# Mutating a minibinder against a Spirosoma DUF4468 protein

The target is a DUF4468 domain-containing protein from Spirosoma.

Target sequence: MKQALIVLGLAGLMQAALAKNELTDSVSYRSANALVTDMARLIRQHAYLNAITMVHRYDAWADTTQGCKLYIGEQIDLLGDPGEVEWYYIDFKQPIKANELKVVMGKNDNFILEASKSITKKIKRRVKNNQQLNQERNARLSILFLTDRKKRTVDFGQLQKQLSDIISQLIEN

Starting binder: DDDDEDFEEYDKKIDLAGKKIPKIKDRKKLKSLYKASAKQYKENKDDDDSFQFLLLNRYLKNVMKFLEKQIKKL

Structure prediction before any mutation:
């Protein structure tokens, strides 16, 4: 995905030059937009659980036009029956606090990315007084990287380190 | 409490699995499902630093019980 964006963007070469200067001044520094875009890509590509009786599927994308939001869609299928997609977002306009978004290790390099309810909104449809309302509420979100070792396309030890590095750059300094 | 809501959602999944599993009549499929559930249960973190591992393990433990019961029935 990012290679295609690089190929398509000749105007992006001038923007890349400005980003290169910024990177030279602050080693390992990345803008929140770039970090959240990479996080969305890693979630979209690798977040998954298949316990056969229950499957978690994820979609994710960054919206960098209104503050920098990470959107996550979670679909949970039960014994082959697809669930509805539940939508969440995390707003990165302000830096997050430590432990608001963290990697929790399982066994065999499995891990979960946990987002606290202090930073995460869930979009819900509700009925109140016979009216259907779209509302947002604070909610915990767990993004599962629990893929069978034989079906992994990347090293999960390195993937969790990459995600942890991204998260550390989004934490308030 | 949001913890109560998360437990409620997973209890619904457990209830639905409890209704679906007795409809499976293929013993080999049931044993395969049990093996996969047990493997995932064993690989999950077994302390409760993560609420999600707690919920997932609660689901898997109940599903393994449903599968075992159905296997014995057949």

All structures and outcomes here come from computational prediction, not from experiment.

## K42L/F53E/L56P/Y59F

True or false: K42L/F53E/L56P/Y59F would boost the binder's affinity for the target.

Prediction: False; affinity goes down. Binder F53 rests against target G106, I112 and L146, contacts that charged E53 gives up. L42 loses a backbone hydrogen bond to target K107, and F59 loses those to target T53. P56 still reaches target L49, but proline probably strains helix 3, and the binder shifts. The starting design remains the template, the best design so far.

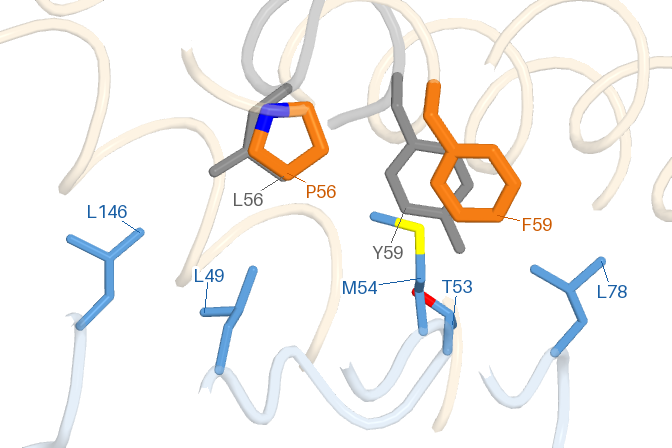
Y59F and L56P near target L49, T53, M54 and L78, with old side chains gray, new ones orange and target residues blue. Here and below, any dashes link polar atoms that lie close in one sampled model; a bond that most other predictions lack is treated as absent in the text.

## E5F/D6S/Y10N/K39R

Is binding to the target enhanced by the E5F/D6S/Y10N/K39R variant?

Prediction: No, greatly diminished. The variant cannot be placed reliably on the target. In the template, E5 and D6 form salt bridges with target R137 and R140, Y10 lies against target M54, and K39 pairs with target D148. Stripping two acids and a ring from helix 1 at once may be too costly.

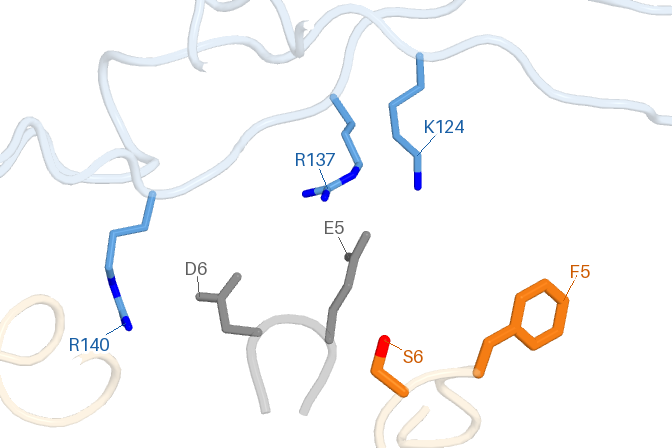
E5F and D6S laid onto the template's pose, near target R137 and R140.

## D2Y/L16M/A36R/Y59F

Would D2Y/L16M/A36R/Y59F be a gain or a loss for binding?

Prediction: Neither one, so the template stays. Y2 moves from target K117 to R140, while binder D3 takes over the K117 salt bridge. M16 and R36 preserve contact with target L78 and I52, respectively. F59 loses its hydrogen bonds to target T53 but still covers M54 and L78, suggesting that the ring matters more than the hydroxyl.

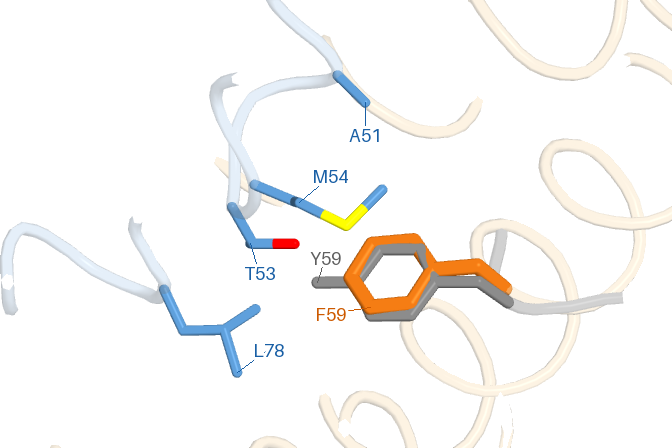
Y59F beside target T53, M54 and L78.

## D3E/K13Y/A36G/Y59W

Is binding worse or better with D3E/K13Y/A36G/Y59W?

Prediction: Better, and this variant becomes the template. Y13 adds target M54 to the I76 and L78 contacts that lysine makes. W59 covers target T53, M54 and L78 and still hydrogen-bonds to T53. Broad rings plausibly suit this hydrophobic patch, though no mutation is tested alone. Meanwhile, E3 drops the salt bridge to target R140, and G36 only grazes target I52.

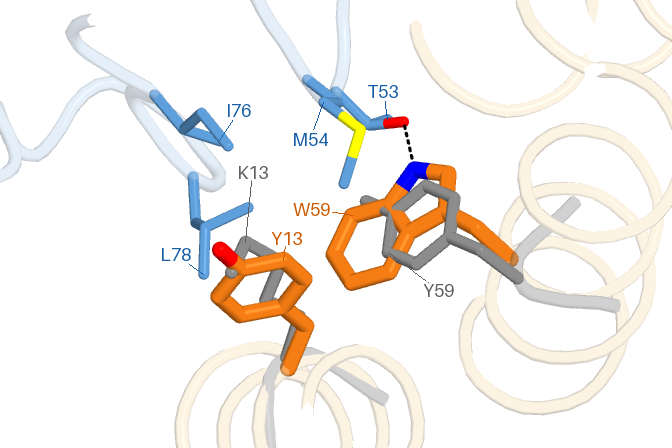
Y59W and K13Y with target T53, M54, I76 and L78.

## L16I/S50H

Is L16I/S50H tolerated without loss of affinity?

Prediction: Yes, and affinity even improves. I16 settles against target L78, which the template's leucine only brushes. In the loop before helix 3, H50 keeps serine's contact with target V104 and hydrogen bond to E114, while its ring adds packing against I112 and E114. Either mutation could be responsible, and both are carried forward.

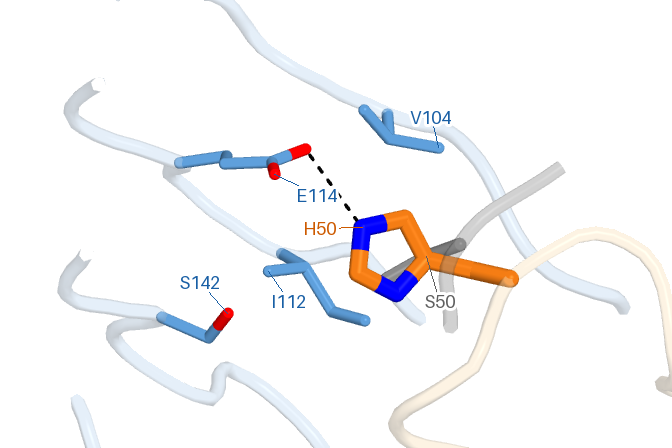
S50H among target V104, I112, E114 and S142.

## D6Y/Q40V

After D6Y/Q40V, how well does this binder bind?

Prediction: Probably better than before. Y6 trades a salt bridge with target R140 for packing against it and hydrogen bonds to the backbone of R140 and S142. In helix 2, the smaller V40 keeps target A51 but loses I52 and a hydrogen bond to N50. Binder Q52 also gains a hydrogen bond to target S142. Both mutations join the template.

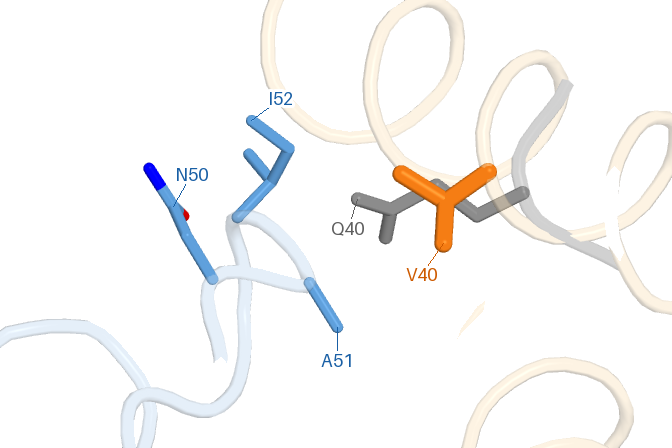
Q40V next to target N50, A51 and I52.

## S37T/D49S

True or false: S37T/D49S would strengthen binding.

Prediction: False; affinity stays level. Like serine, T37 only skims target I52 and T53. S49, in the binder's loop, gains a hydrogen bond to the backbone of target M105, with no evident benefit. Neither mutation is kept.

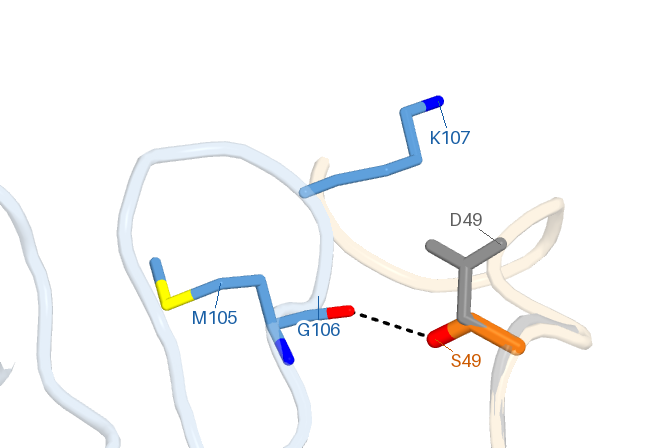
D49S alongside target M105, G106 and K107.

## E43K/D49S

Does E43K/D49S enhance binding?

Prediction: No, it is essentially unaltered. Binder E43 hydrogen-bonds through its backbone to target N108 but sits near the like-charged D148. K43 replaces that arrangement with a salt bridge to D148, while S49 hardly engages the target. Exposed charge pairs often add little, which may apply here. The template stays.

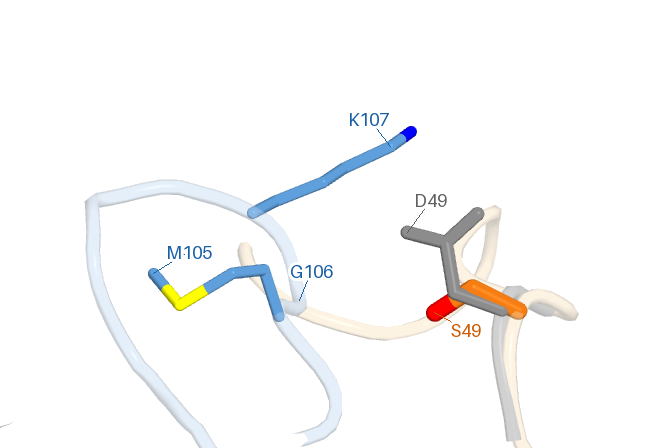
D49S near target M105, G106 and K107.

## D2N/Y6F

Is D2N/Y6F a gain or a loss for binding?

Prediction: Neither one. N2 gives up the salt bridge to target R140. F6 still lies against R140 but lacks the hydroxyl needed to bond with the target backbone. These polar contacts therefore seem dispensable, and the template is unchanged.

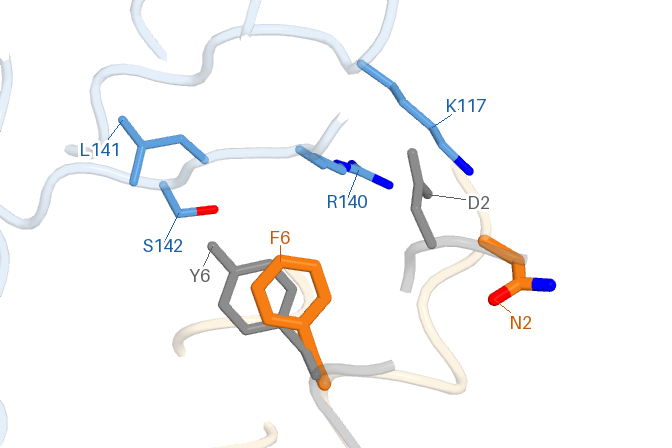
Y6F and D2N with target K117, R140, L141 and S142.

## G36S/N44R

Does G36S/N44R make binding worse or better?

Prediction: Neither; it is about unchanged, and the template stays. S36 makes firmer contact with target I52, and R44 swaps a hydrogen bond to target N110 for one to the backbone of L146. Small gains may be offset elsewhere, as binder L33 loses its packing with target T53.

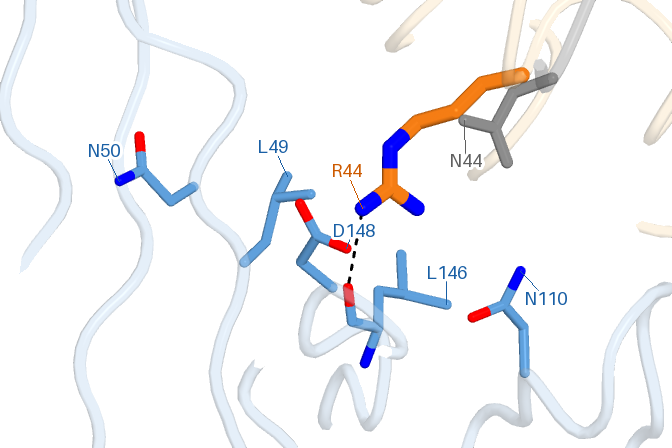
N44R near target N110, L146 and D148.

## L33M/S37I/H50F/F51I

Can the binder take L33M/S37I/H50F/F51I without losing affinity?

Prediction: No, affinity is lost. F50 still covers target V104 and I112 but cannot hydrogen-bond to E114 as histidine does. I51 loses the contact that phenylalanine makes with target R140, and M33 loosens from target T53. New packing by I37 on target I52 and T53 apparently fails to compensate, so the variant is dropped.

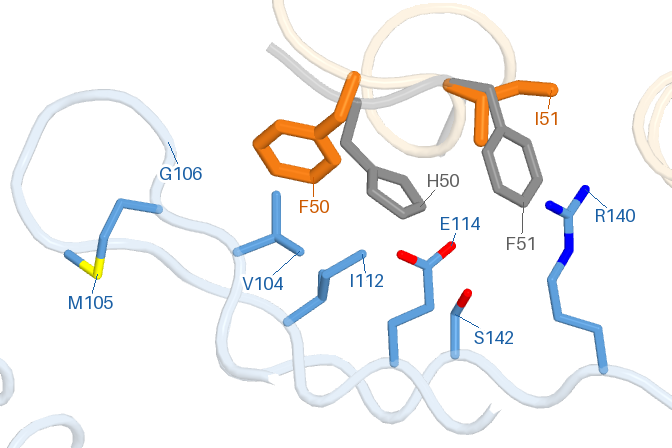
H50F and F51I with target V104, I112, E114 and R140.

## I16V/A17P/E43D/L60K

How well does the binder bind after I16V/A17P/E43D/L60K?

Prediction: Probably far less well than before, with no dependable bound structure. V16 shortens the side chain facing target L78, and D43 retains a negative charge near target D148. Likelier culprits are P17, which could break helix 1, and K60, which puts a charge where leucine borders target A51 and T53. The template stays.

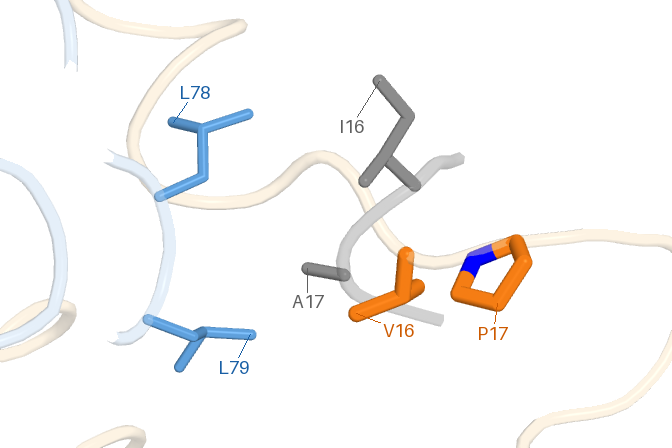
I16V and A17P laid onto the template's pose, beside target L78 and L79.

## E9R/V40I/E43K/N44D

True or false: E9R/V40I/E43K/N44D would raise affinity.

Prediction: False; affinity falls sharply, and the binder's placement becomes uncertain. In the template, which is retained, E9 has no lasting target contact, V40 touches target A51 and N44 hydrogen-bonds to target N110. E43K is tolerated alongside D49S, so suspicion falls on the other mutations or the combination. The contacts do not settle the cause.

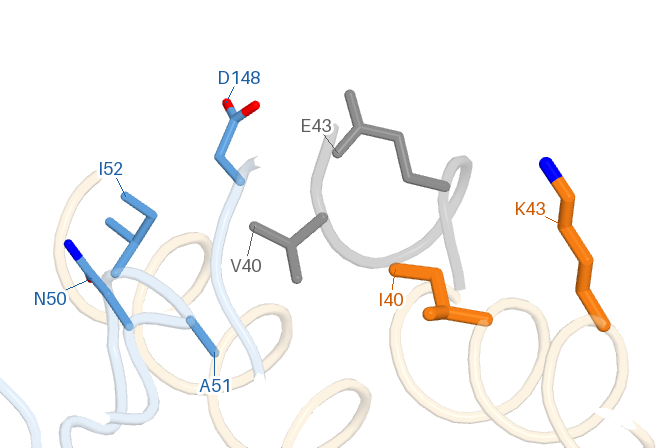
V40I and E43K laid onto the template's pose, near target A51, I52 and D148.

## L33H/W59L

Is binding enhanced by L33H/W59L?

Prediction: No, severely diminished, and no convincing complex emerges. Binder L33 and W59 both contact target T53, with W59 also spanning M54 and L78. Leucine offers less surface than tryptophan and no side-chain hydrogen bond, while histidine makes position 33 more polar. Either could undermine this patch, and neither is kept.

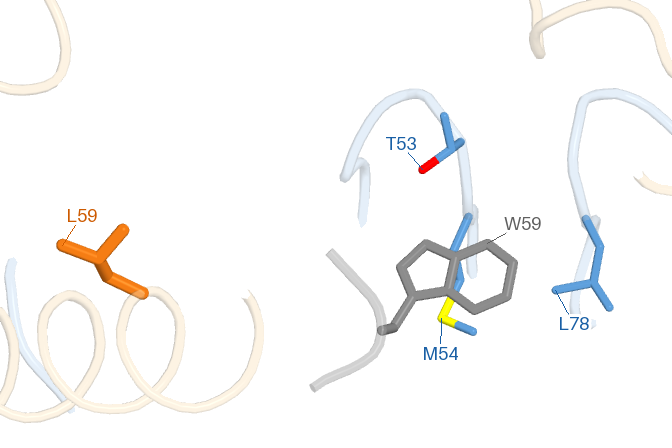
W59L laid onto the template's pose, with target T53, M54 and L78.

## E3Q/E9L/I16Q/S37D

Would E3Q/E9L/I16Q/S37D be a gain or a loss?

Prediction: A large loss, so the template stays. The binder shifts, and none of the new residues holds a target contact. Q3 forfeits the template's salt bridge to target R140, Q16 leaves target L78, and binder Y13 comes away from target M54 and L78. Polar Q16 and charged D37, which replaces a serine beside target A51 and I52, may suit these nonpolar surfaces poorly.

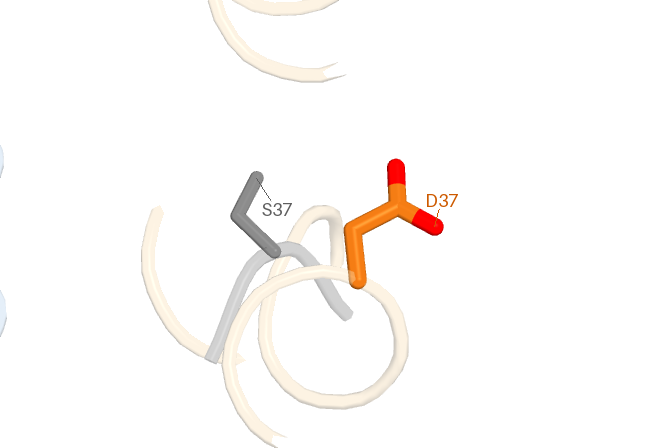
S37D with the old binder laid onto the new pose and no target residue close enough to draw.

## D2T/Y6F/K20Y/W59P

Is binding worse or better with D2T/Y6F/K20Y/W59P?

Prediction: Much worse, with no reliable binding position. D2N/Y6F is tolerated, which points toward the other two mutations. Y20 removes the lysine that pairs with target D81 and leans on L79. P59 removes the ring covering target T53, M54 and L78, and probably distorts helix 3. The template is retained.

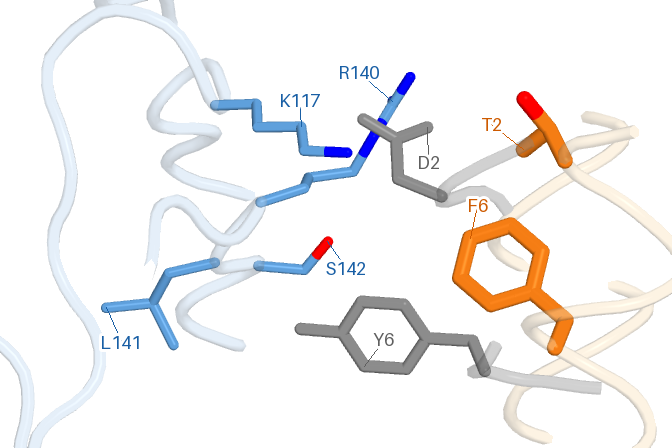
Y6F and D2T laid onto the template's pose, near target K117, R140 and S142.

## Y6K/A17I/F53I/W59Y

Is Y6K/A17I/F53I/W59Y tolerated without loss of affinity?

Prediction: Yes, with affinity about unchanged, so the template stays. K6 hardly reaches target R140, and I53 keeps only target I112 of phenylalanine's three partners. Y59 preserves the hydrogen bond to target T53 and packing on M54 and L78. I17 extends to target T53, L78 and L79 where alanine only grazes L79, perhaps offsetting the losses.

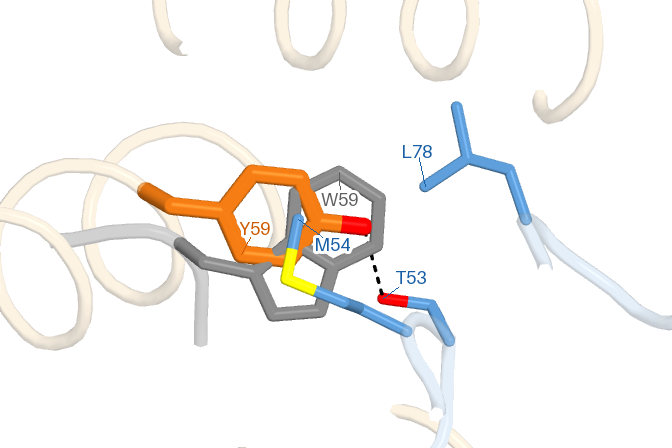
W59Y against target T53, M54 and L78.

## Y13M/A17I/G36I/W59I

After Y13M/A17I/G36I/W59I, how well does this binder bind?

Prediction: Probably much less well than before. M13 loses target M54, as does binder Y10, while I59 keeps M54 but loses T53 and L78. I17 touches target L78 and I36 reaches target A51 and I52, yet these additions apparently cannot replace two aromatic rings. The variant is dropped.

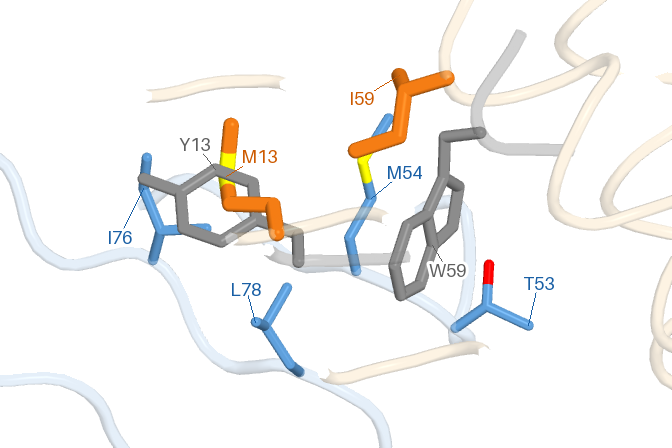
Y13M and W59I with target T53, M54, I76 and L78.

## What this target wants from a binder

The best design carries D3E/D6Y/K13Y/L16I/A36G/Q40V/S50H/Y59W. It is predicted to bind far better than the starting design, with a confidently modelled interface.

Final binder: DDEDEYFEEYDKYIDIAGKKIPKIKDRKKLKSLYKGSAKVYKENKDDDDHFQFLLLNRWLKNVMKFLEKQIKKL

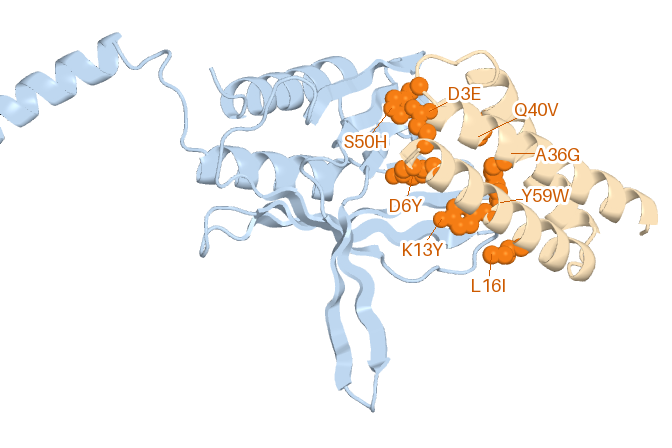
The final complex, with the target pale blue, the binder pale orange and side chains that differ from the start as orange spheres.

The predictions favor covering target T53, M54, I76, L78 and L79 with aromatic and hydrophobic side chains, supplied here by binder Y10, Y13, I16, I21 and W59. The clearest pattern is a ring at binder position 59. Tryptophan, tyrosine and phenylalanine each appear in variants that hold or improve predicted affinity, whereas every variant with leucine, isoleucine or proline there fares far worse, though always alongside other mutations.

On the target strands around V104, I112 and E114, the predictions favor a residue at binder position 50 that both packs and hydrogen-bonds, as histidine does, and a hydrophobic one at 53. Binder F51 and Q52 extend this surface to target R140, S142 and L144.

Around the edges, binder acids face target R137 and R140, and binder K20 and K39 pair with target D81 and D148. Individual polar contacts appear less decisive: those at binder positions 2 and 6 can go, and new ones at 43 or 49 bring no predicted gain.

The predictions argue against prolines within the helices, polar or charged replacements at binder positions 16, 53 and 60, an acid at 37, and removing several helix 1 contacts together. Each of these cautions is inferred from variants carrying several mutations.